# Side-chain changes in a minibinder against a DUF6471 protein

The target was a DUF6471 domain-containing protein from Erythrobacteraceae.

Target sequence: MANDEKVWEALAKNTLRAAMMQRGVSYAVLAERLEEIGVRDNEVNLRNKVARGRFTAVFLMQCLKALDAEWIHIPGSLDEATGKQGAQHLAKKSRTPD

Starting binder: SDEMEAHLNYMAEANAKLYLKAKKAGDDKQAQSTLDLGVKSWVEQQLIDMGTDDPELAKQLASLFREKFKEKVAELQ

Folding the sequences together gives this model.
């Protein structure tokens, strides 16, 4: 049970982190964008909340709206979600070309 | 619990540093906002962790954060 929750928390964290990284948005910029849509928070609190992976779905939606994200990538395996997949070069895209 | 206390100390200290930065810049409104946002963020996270929305517990947690925050501000000066 506890191990399963840690994996899901890591998935939530890494999914939101990936969306931020894909768009080049730091926590400081995220805070600014959240404020523009009426959601007050700051860099320190955002960093902590995202890192714990226990944020609400409402917070996730607010962040995605602030990122102007119309969709997000959810990793296809829990090993990928925890960042423990092998170091094969950026090989996350090495799907089944054969 | 030990995890709750560690989280409290971390968040109180992080927000105390941000508060003092705002005070040094002469921005009293931003300093107060930092405290208010820190209380809100930490208390919400504790209530989520506990699976409750009990308003009396929320008040107790807010008081606990404000007390720890005050201690951290004093230590950093």
């Amino acid at each position: 049970m506890a191990n399963d929750e840690k994996v899901w928390e890591a998935l939530a964290k890494n999914t939101l982190r990936a969306a931020m990284m894909q768009r080049g948005v730091s926590y400081a910029v995220l805070a600014e964008r959240l404020e523009e849509i009426g959601v007050r928070d700051n860099e320190v609190n955002l960093r902590n909340k995202v890192a714990r992976g226990r944020f609400t779905a409402v917070f996730l939606m607010q962040c995605l709206k602030a990122l102007d994200a119309e969709w997000i990538h959810i990793p296809g395996s829990l090993d990928e979600a925890t960042g423990k997949q092998g170091a094969q070069h950026l090989a996350k895209k090495s799907r089944t070309p054969d | 619990s030990d995890e709750m206390e560690a989280h409290l100390n971390y968040m109180a200290e992080a927000n105390a540093k941000l508060y003092l930065k705002a005070k040094k810049a002469g921005d009293d409104k931003q300093a107060q906002s930092t405290l208010d946002l820190g209380v809100k963020s930490w208390v919400e996270q504790q209530l989520i962790d506990m699976g409750t929305d009990d308003p009396e517990l929320a008040k107790q947690l807010a008081s606990l954060f404000r007390e720890k925050f005050k201690e951290k501000v004093a230590e950093l000066q």

All structures and binding outcomes here came from computation, not measurement.

## Step 1: L37->Q + I48->K

With L37->Q + I48->K, predicted binding fell sharply from that of the starting design. On the binder's second helix, L37 had packed against target R40 and D41, and I48 against target T56. The variant had no reliable pose, perhaps because polar side chains suited these packing sites poorly.

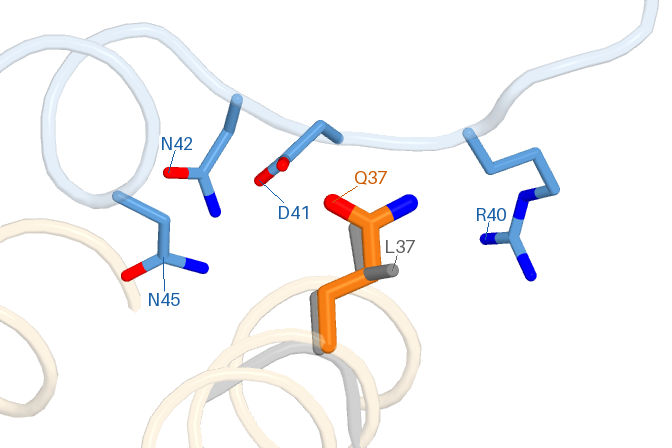
L37->Q overlaid on the earlier pose near target R40, D41, N42 and N45, with the old side chain gray, the new one orange and target residues blue. Only one of the repeated predictions is pictured each time, with dashes for its possible hydrogen bonds; a bond that most other predictions lack is treated as absent in the text.

## Step 2: L37->A + Q45->E

Predicted affinity stayed about level with L37->A + Q45->E, and the starting design was retained. Binder A37 lost leucine's packing but kept its backbone hydrogen bond to target N45. Binder E45, also on helix 2, still bonded to target N48 and exchanged a hydrogen bond to target R52 for a salt bridge. Elsewhere, binder N15 gained a hydrogen bond to target N42, while binder S33 lost one to target R40. Gains and losses may have cancelled.

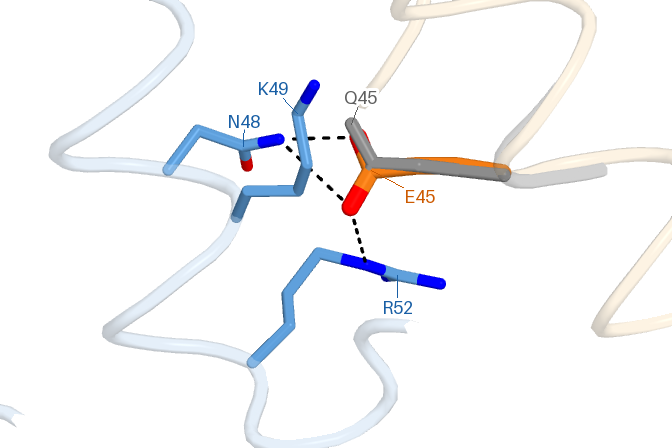
Q45->E beside target N48, K49 and R52.

## Step 3: L37->P

L37->P was expected to weaken the complex greatly, and no dependable pose emerged. Since alanine had been tolerated, lost packing seemed an insufficient explanation. Proline lacks an amide hydrogen and probably distorted the binder helix where its backbone bonded to target N45.

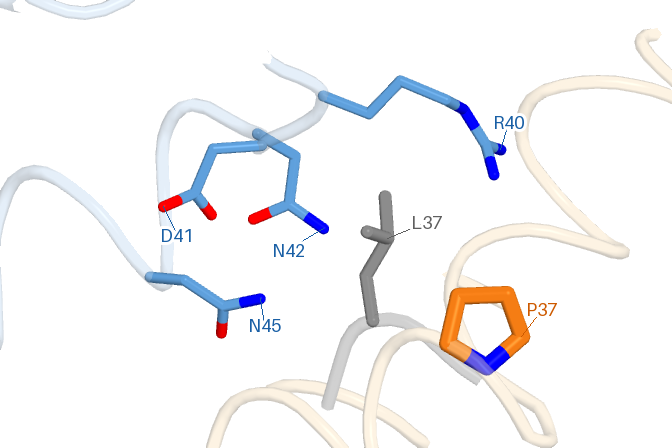
L37->P overlaid on the earlier pose near target R40, D41, N42 and N45.

## Step 4: L37->V + G38->A

L37->V + G38->A gave a binder predicted to be roughly equivalent to the starting design, and was not kept. Valine preserved the packing on target R40 and D41 but lost the backbone bond to target N45, which binder residue 38 only grazed before and after. Binder M11 gained packing on target V44, and binder N15 again reached target N42, possibly compensating.

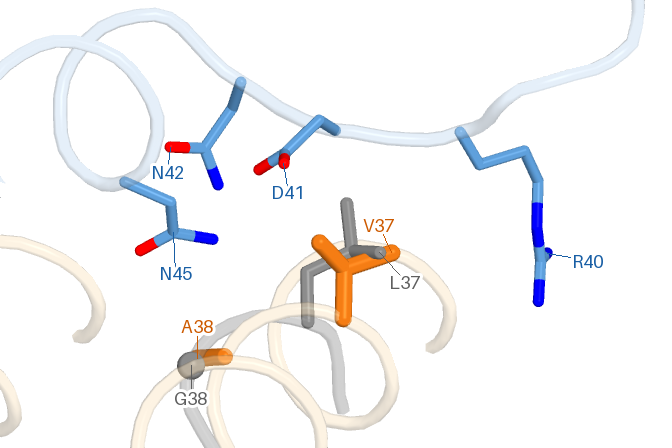
L37->V + G38->A beside target R40, D41, N42 and N45.

## Step 5: A14->E + N15->Y + Q45->E

With A14->E + N15->Y + Q45->E, the binder's modelled hold loosened drastically, leaving no trustworthy pose. Step 2 had tolerated E45, which pointed to the two changes on helix 1. Glutamate put a charge where binder A14 had brushed the nonpolar target V44, and bulky tyrosine replaced an asparagine hydrogen-bonded to target N45.

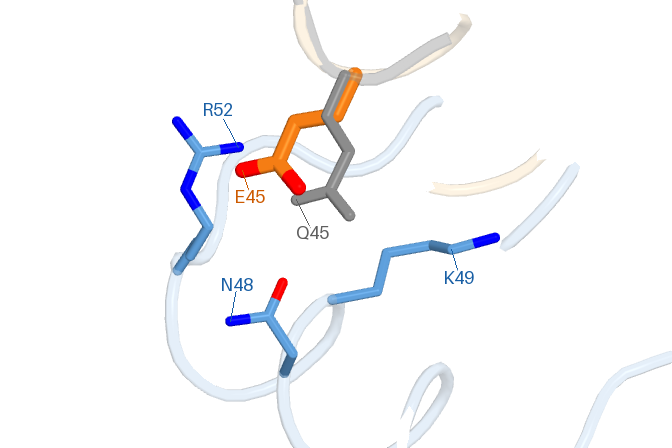
Q45->E overlaid on the earlier pose near target N48, K49 and R52.

## Step 6: M11->E + E44->N

M11->E + E44->N was very harmful to predicted binding. Binder M11, on helix 1, had packed on target N48, whereas binder E44, on helix 2, had hardly met target K49. The variant could not be placed confidently, though a charge at the packing position was the likelier cause.

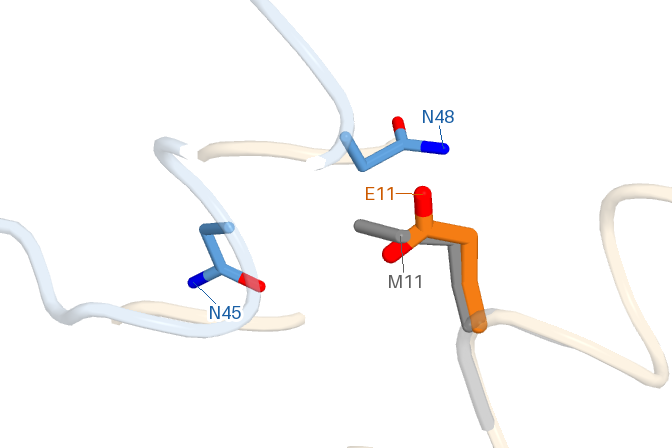
M11->E overlaid on the earlier pose near target N45 and N48.

## Step 7: Y10->H + A14->E + D49->Y

Binding was expected to decrease steeply with Y10->H + A14->E + D49->Y, and the pose became uncertain. Binder Y10 had packed on target N48, and binder D49 had formed salt bridges with target R52 and R54, which tyrosine cannot do. Glutamate also returned near target V44, so no single cause stood out.

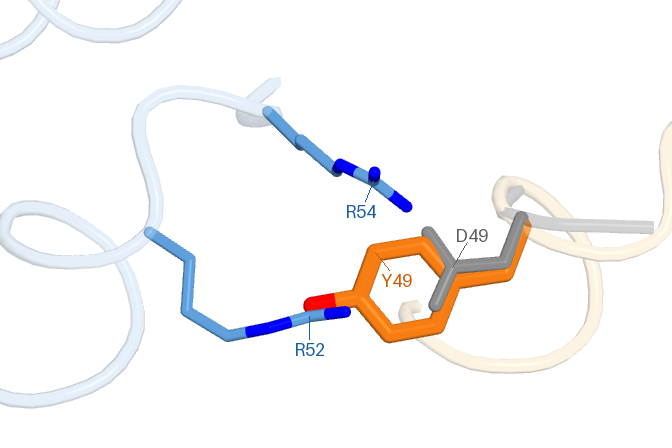
D49->Y overlaid on the earlier pose near target R52 and R54.

## Step 8: M11->L + L37->N

Predicted affinity dropped far below the best design so far with M11->L + L37->N, and no convincing pose remained. Leucine kept binder position 11 hydrophobic opposite target N48. Asparagine, like glutamine in step 1, put an amide where binder L37 had packed on target R40 and D41, making it the stronger suspect.

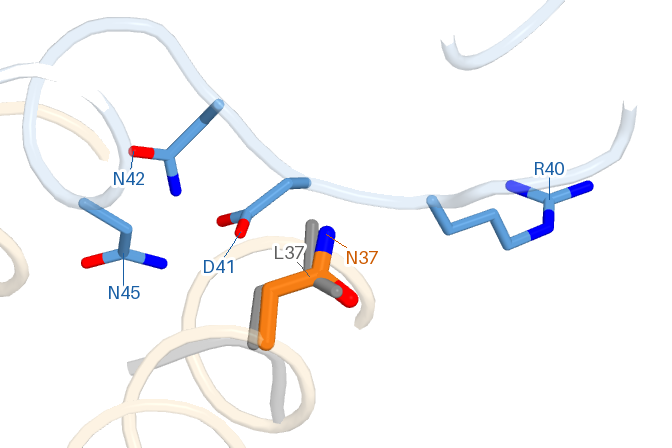
L37->N with target R40, D41, N42 and N45.

## Step 9: A14->G

A14->G was expected to strengthen the complex, and the variant became the best design so far. Like alanine, glycine only skimmed target V44, but binder N15 gained a hydrogen bond to target N42. Removing the methyl may have let helix 1 settle closer. The new bond had also appeared without benefit in steps 2 and 4, so it did not fully explain the gain.

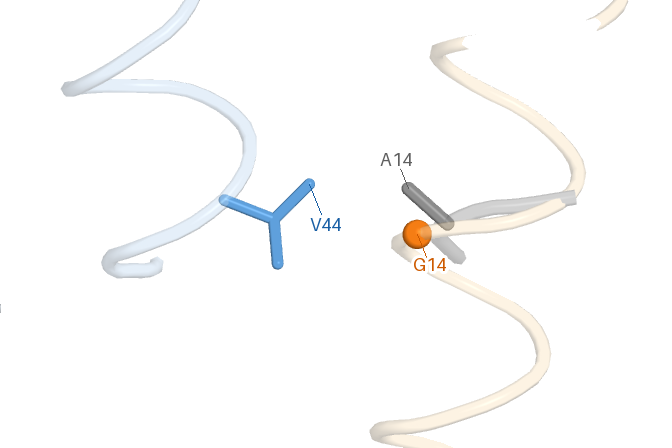
A14->G beside target V44.

## Step 10: E3->Y + N15->Y

Relative to the new best design, E3->Y + N15->Y made a far poorer predicted binder with no settled pose. On helix 1, E3 had formed a salt bridge with target R54, and N15 had bonded to target N42 and N45. Tyrosines removed the charge at one site and may have crowded the other.

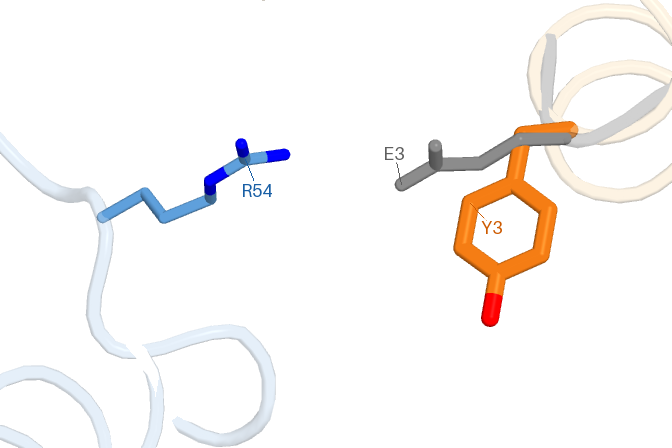
E3->Y overlaid on the earlier pose near target R54.

## Step 11: S41->D + D49->N

With S41->D + D49->N, the computed hold on the target weakened severely, and the pose was unresolved. On binder helix 2, aspartate introduced a charge where the small S41 had packed on target N45. Asparagine kept the shape of D49 but not the charge that paired with target R52 and R54. Either could have been responsible.

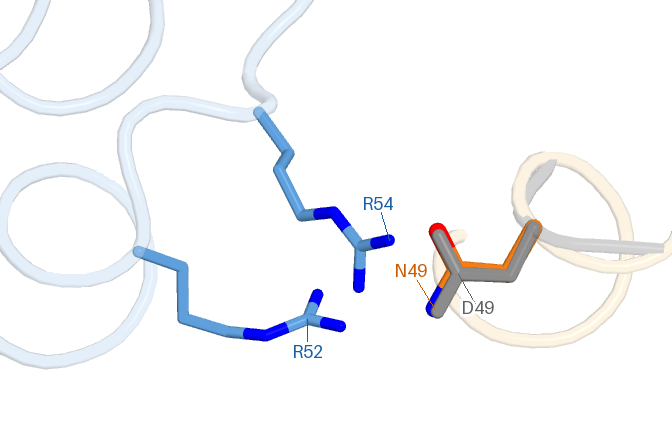
D49->N overlaid on the earlier pose near target R52 and R54.

## Step 12: E3->M + H7->N + Q45->E

E3->M + H7->N + Q45->E was strongly detrimental to predicted binding and yielded no credible pose. Methionine could not keep the salt bridge to target R54, and asparagine removed the ring with which binder H7 had bonded to target N48 and packed on target R52. The previously tolerated E45 did not make up for them.

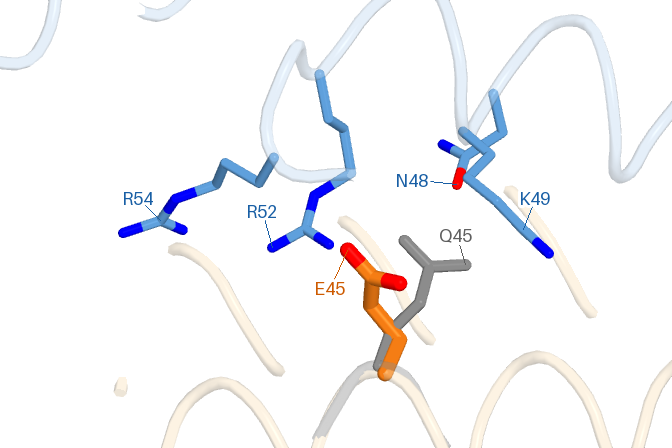
Q45->E overlaid on the earlier pose near target N48, K49, R52 and R54.

## Step 13: M11->L + S33->R

Binding was expected to increase with M11->L + S33->R, and both changes were carried forward. Binder L11 packed on target N48, though it lost the contact M11 had by then made with target N45. On helix 2, R33 gave up serine's hydrogen bond to target R40 and formed a salt bridge with target E35. That bridge may have outweighed the like charge of R40 nearby, but neither change was tested alone. The tolerance of L11 further implicated N37 in step 8.

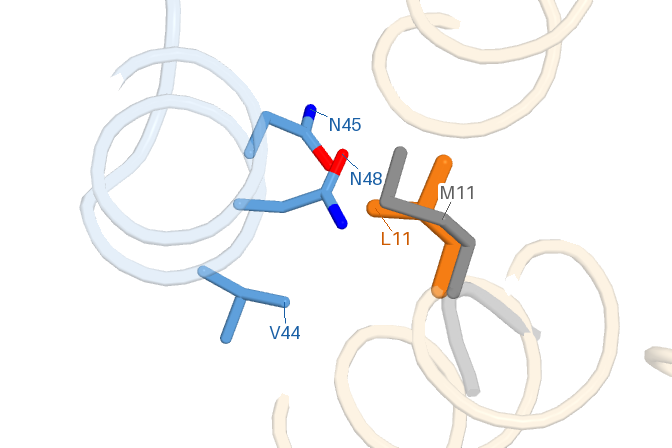
M11->L beside target V44, N45 and N48.

## Step 14: L18->W

Predicted affinity went down sharply with L18->W, and no reliable pose was found. Leucine, on binder helix 1, had packed against target N42 and V44. Tryptophan is also hydrophobic, so its much larger ring probably did not fit.

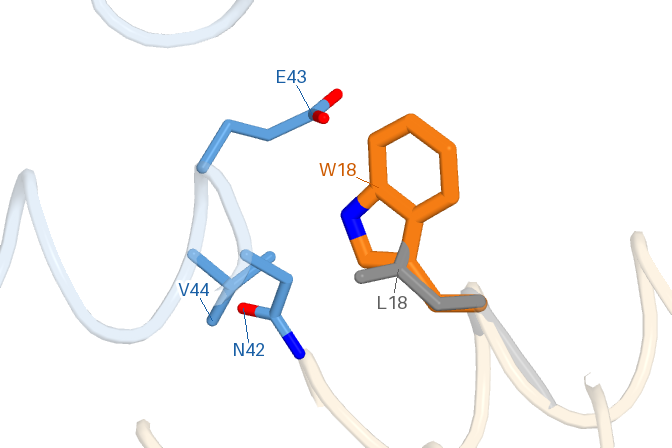
L18->W overlaid on the earlier pose near target N42, E43 and V44.

## Step 15: H7->D + E44->D + Q45->N

H7->D + E44->D + Q45->N was expected to stabilize the complex, and the variant became the best design so far. Binder D7 kept the hydrogen bond to target N48 and replaced packing on target R52 with a salt bridge. Binder N45 kept glutamine's bonds to both residues, adding packing and a backbone hydrogen bond with R52. Binder position 44 had no lasting contact before or after. Fuller engagement of R52 plausibly explained the gain, although the changes were not separated.

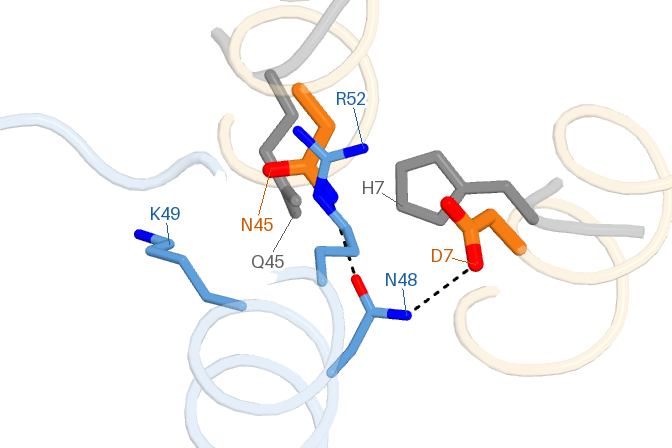
Q45->N + H7->D beside target N48, K49 and R52.

## Step 16: G14->P + R33->F

Relative to the best design so far, G14->P + R33->F made a much poorer predicted binder, without a dependable pose. Proline may have disrupted binder helix 1 next to target V44. Phenylalanine replaced binder R33, which by now packed on target R40 despite their like charges and no longer bridged to target E35.

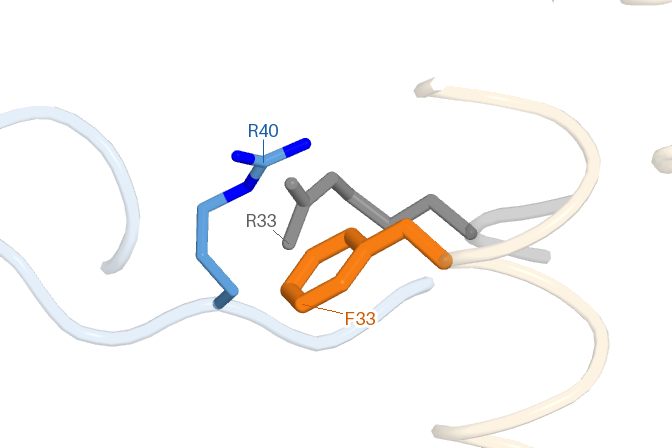
R33->F with target R40.

## Step 17: N15->S + R33->W

With N15->S + R33->W, the predicted hold loosened, and the variant was not kept. Binder W33 still packed on target R40, without the charge repulsion. Binder S15, however, only grazed target V44 and N45. Serine seemed too short to keep asparagine's hydrogen bonds to target N42 and N45, the likelier source of the decline.

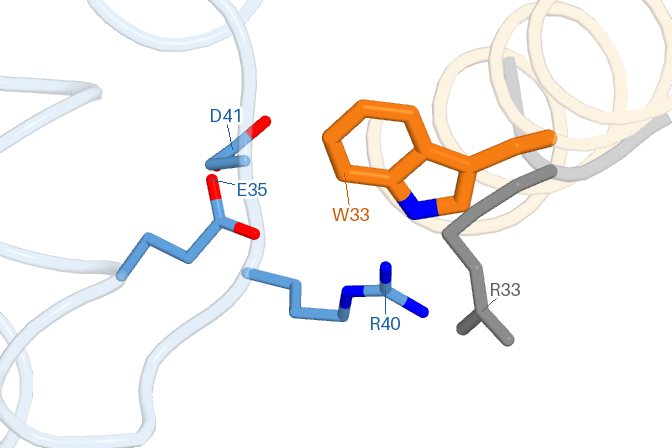
R33->W beside target E35, R40 and D41.

## The final design

The best design overall came from step 15 and carried H7->D + M11->L + A14->G + S33->R + E44->D + Q45->N. Its modelled interface was confident, and its predicted binding was far better than at the start.

Final binder: SDEMEADLNYLAEGNAKLYLKAKKAGDDKQAQRTLDLGVKSWVDNQLIDMGTDDPELAKQLASLFREKFKEKVAELQ

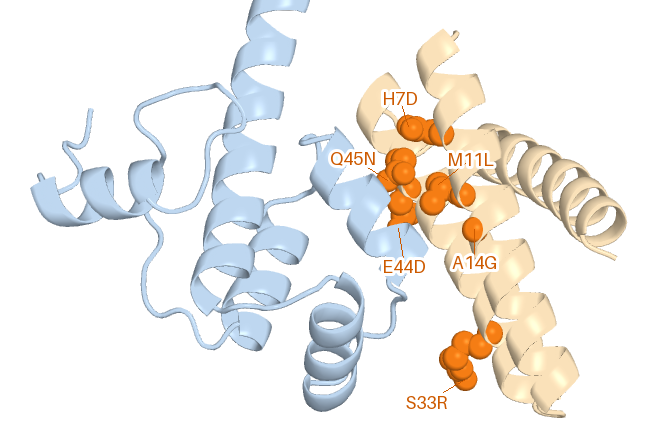
The final complex, with the target pale blue, the binder pale orange and the changed side chains as orange spheres.

## What the predictions favored

The predictions favored acidic binder residues facing the target's basic ones: E3 with K6 and R54, D7 with R52, and D49 with R52 and R54. They also favored short amides for hydrogen bonding, with binder N15 meeting target N42 and N45, and binder N45 meeting target N48 and R52.

Packing came from binder Y10, L11 and S41 around target N45 and N48, and from binder L18 on target N42 and V44. Binder position 14 did best as glycine. Opposite target R40, binder position 33 accepted arginine, and position 37 suited leucine, valine or alanine.

The clearest things to avoid on the binder were proline at 37 and tryptophan at 18. Evidence from combined changes also argued against amides at 37, charges at 11, 14 or 41, proline at 14, replacing N15, and neutralizing E3 or D49.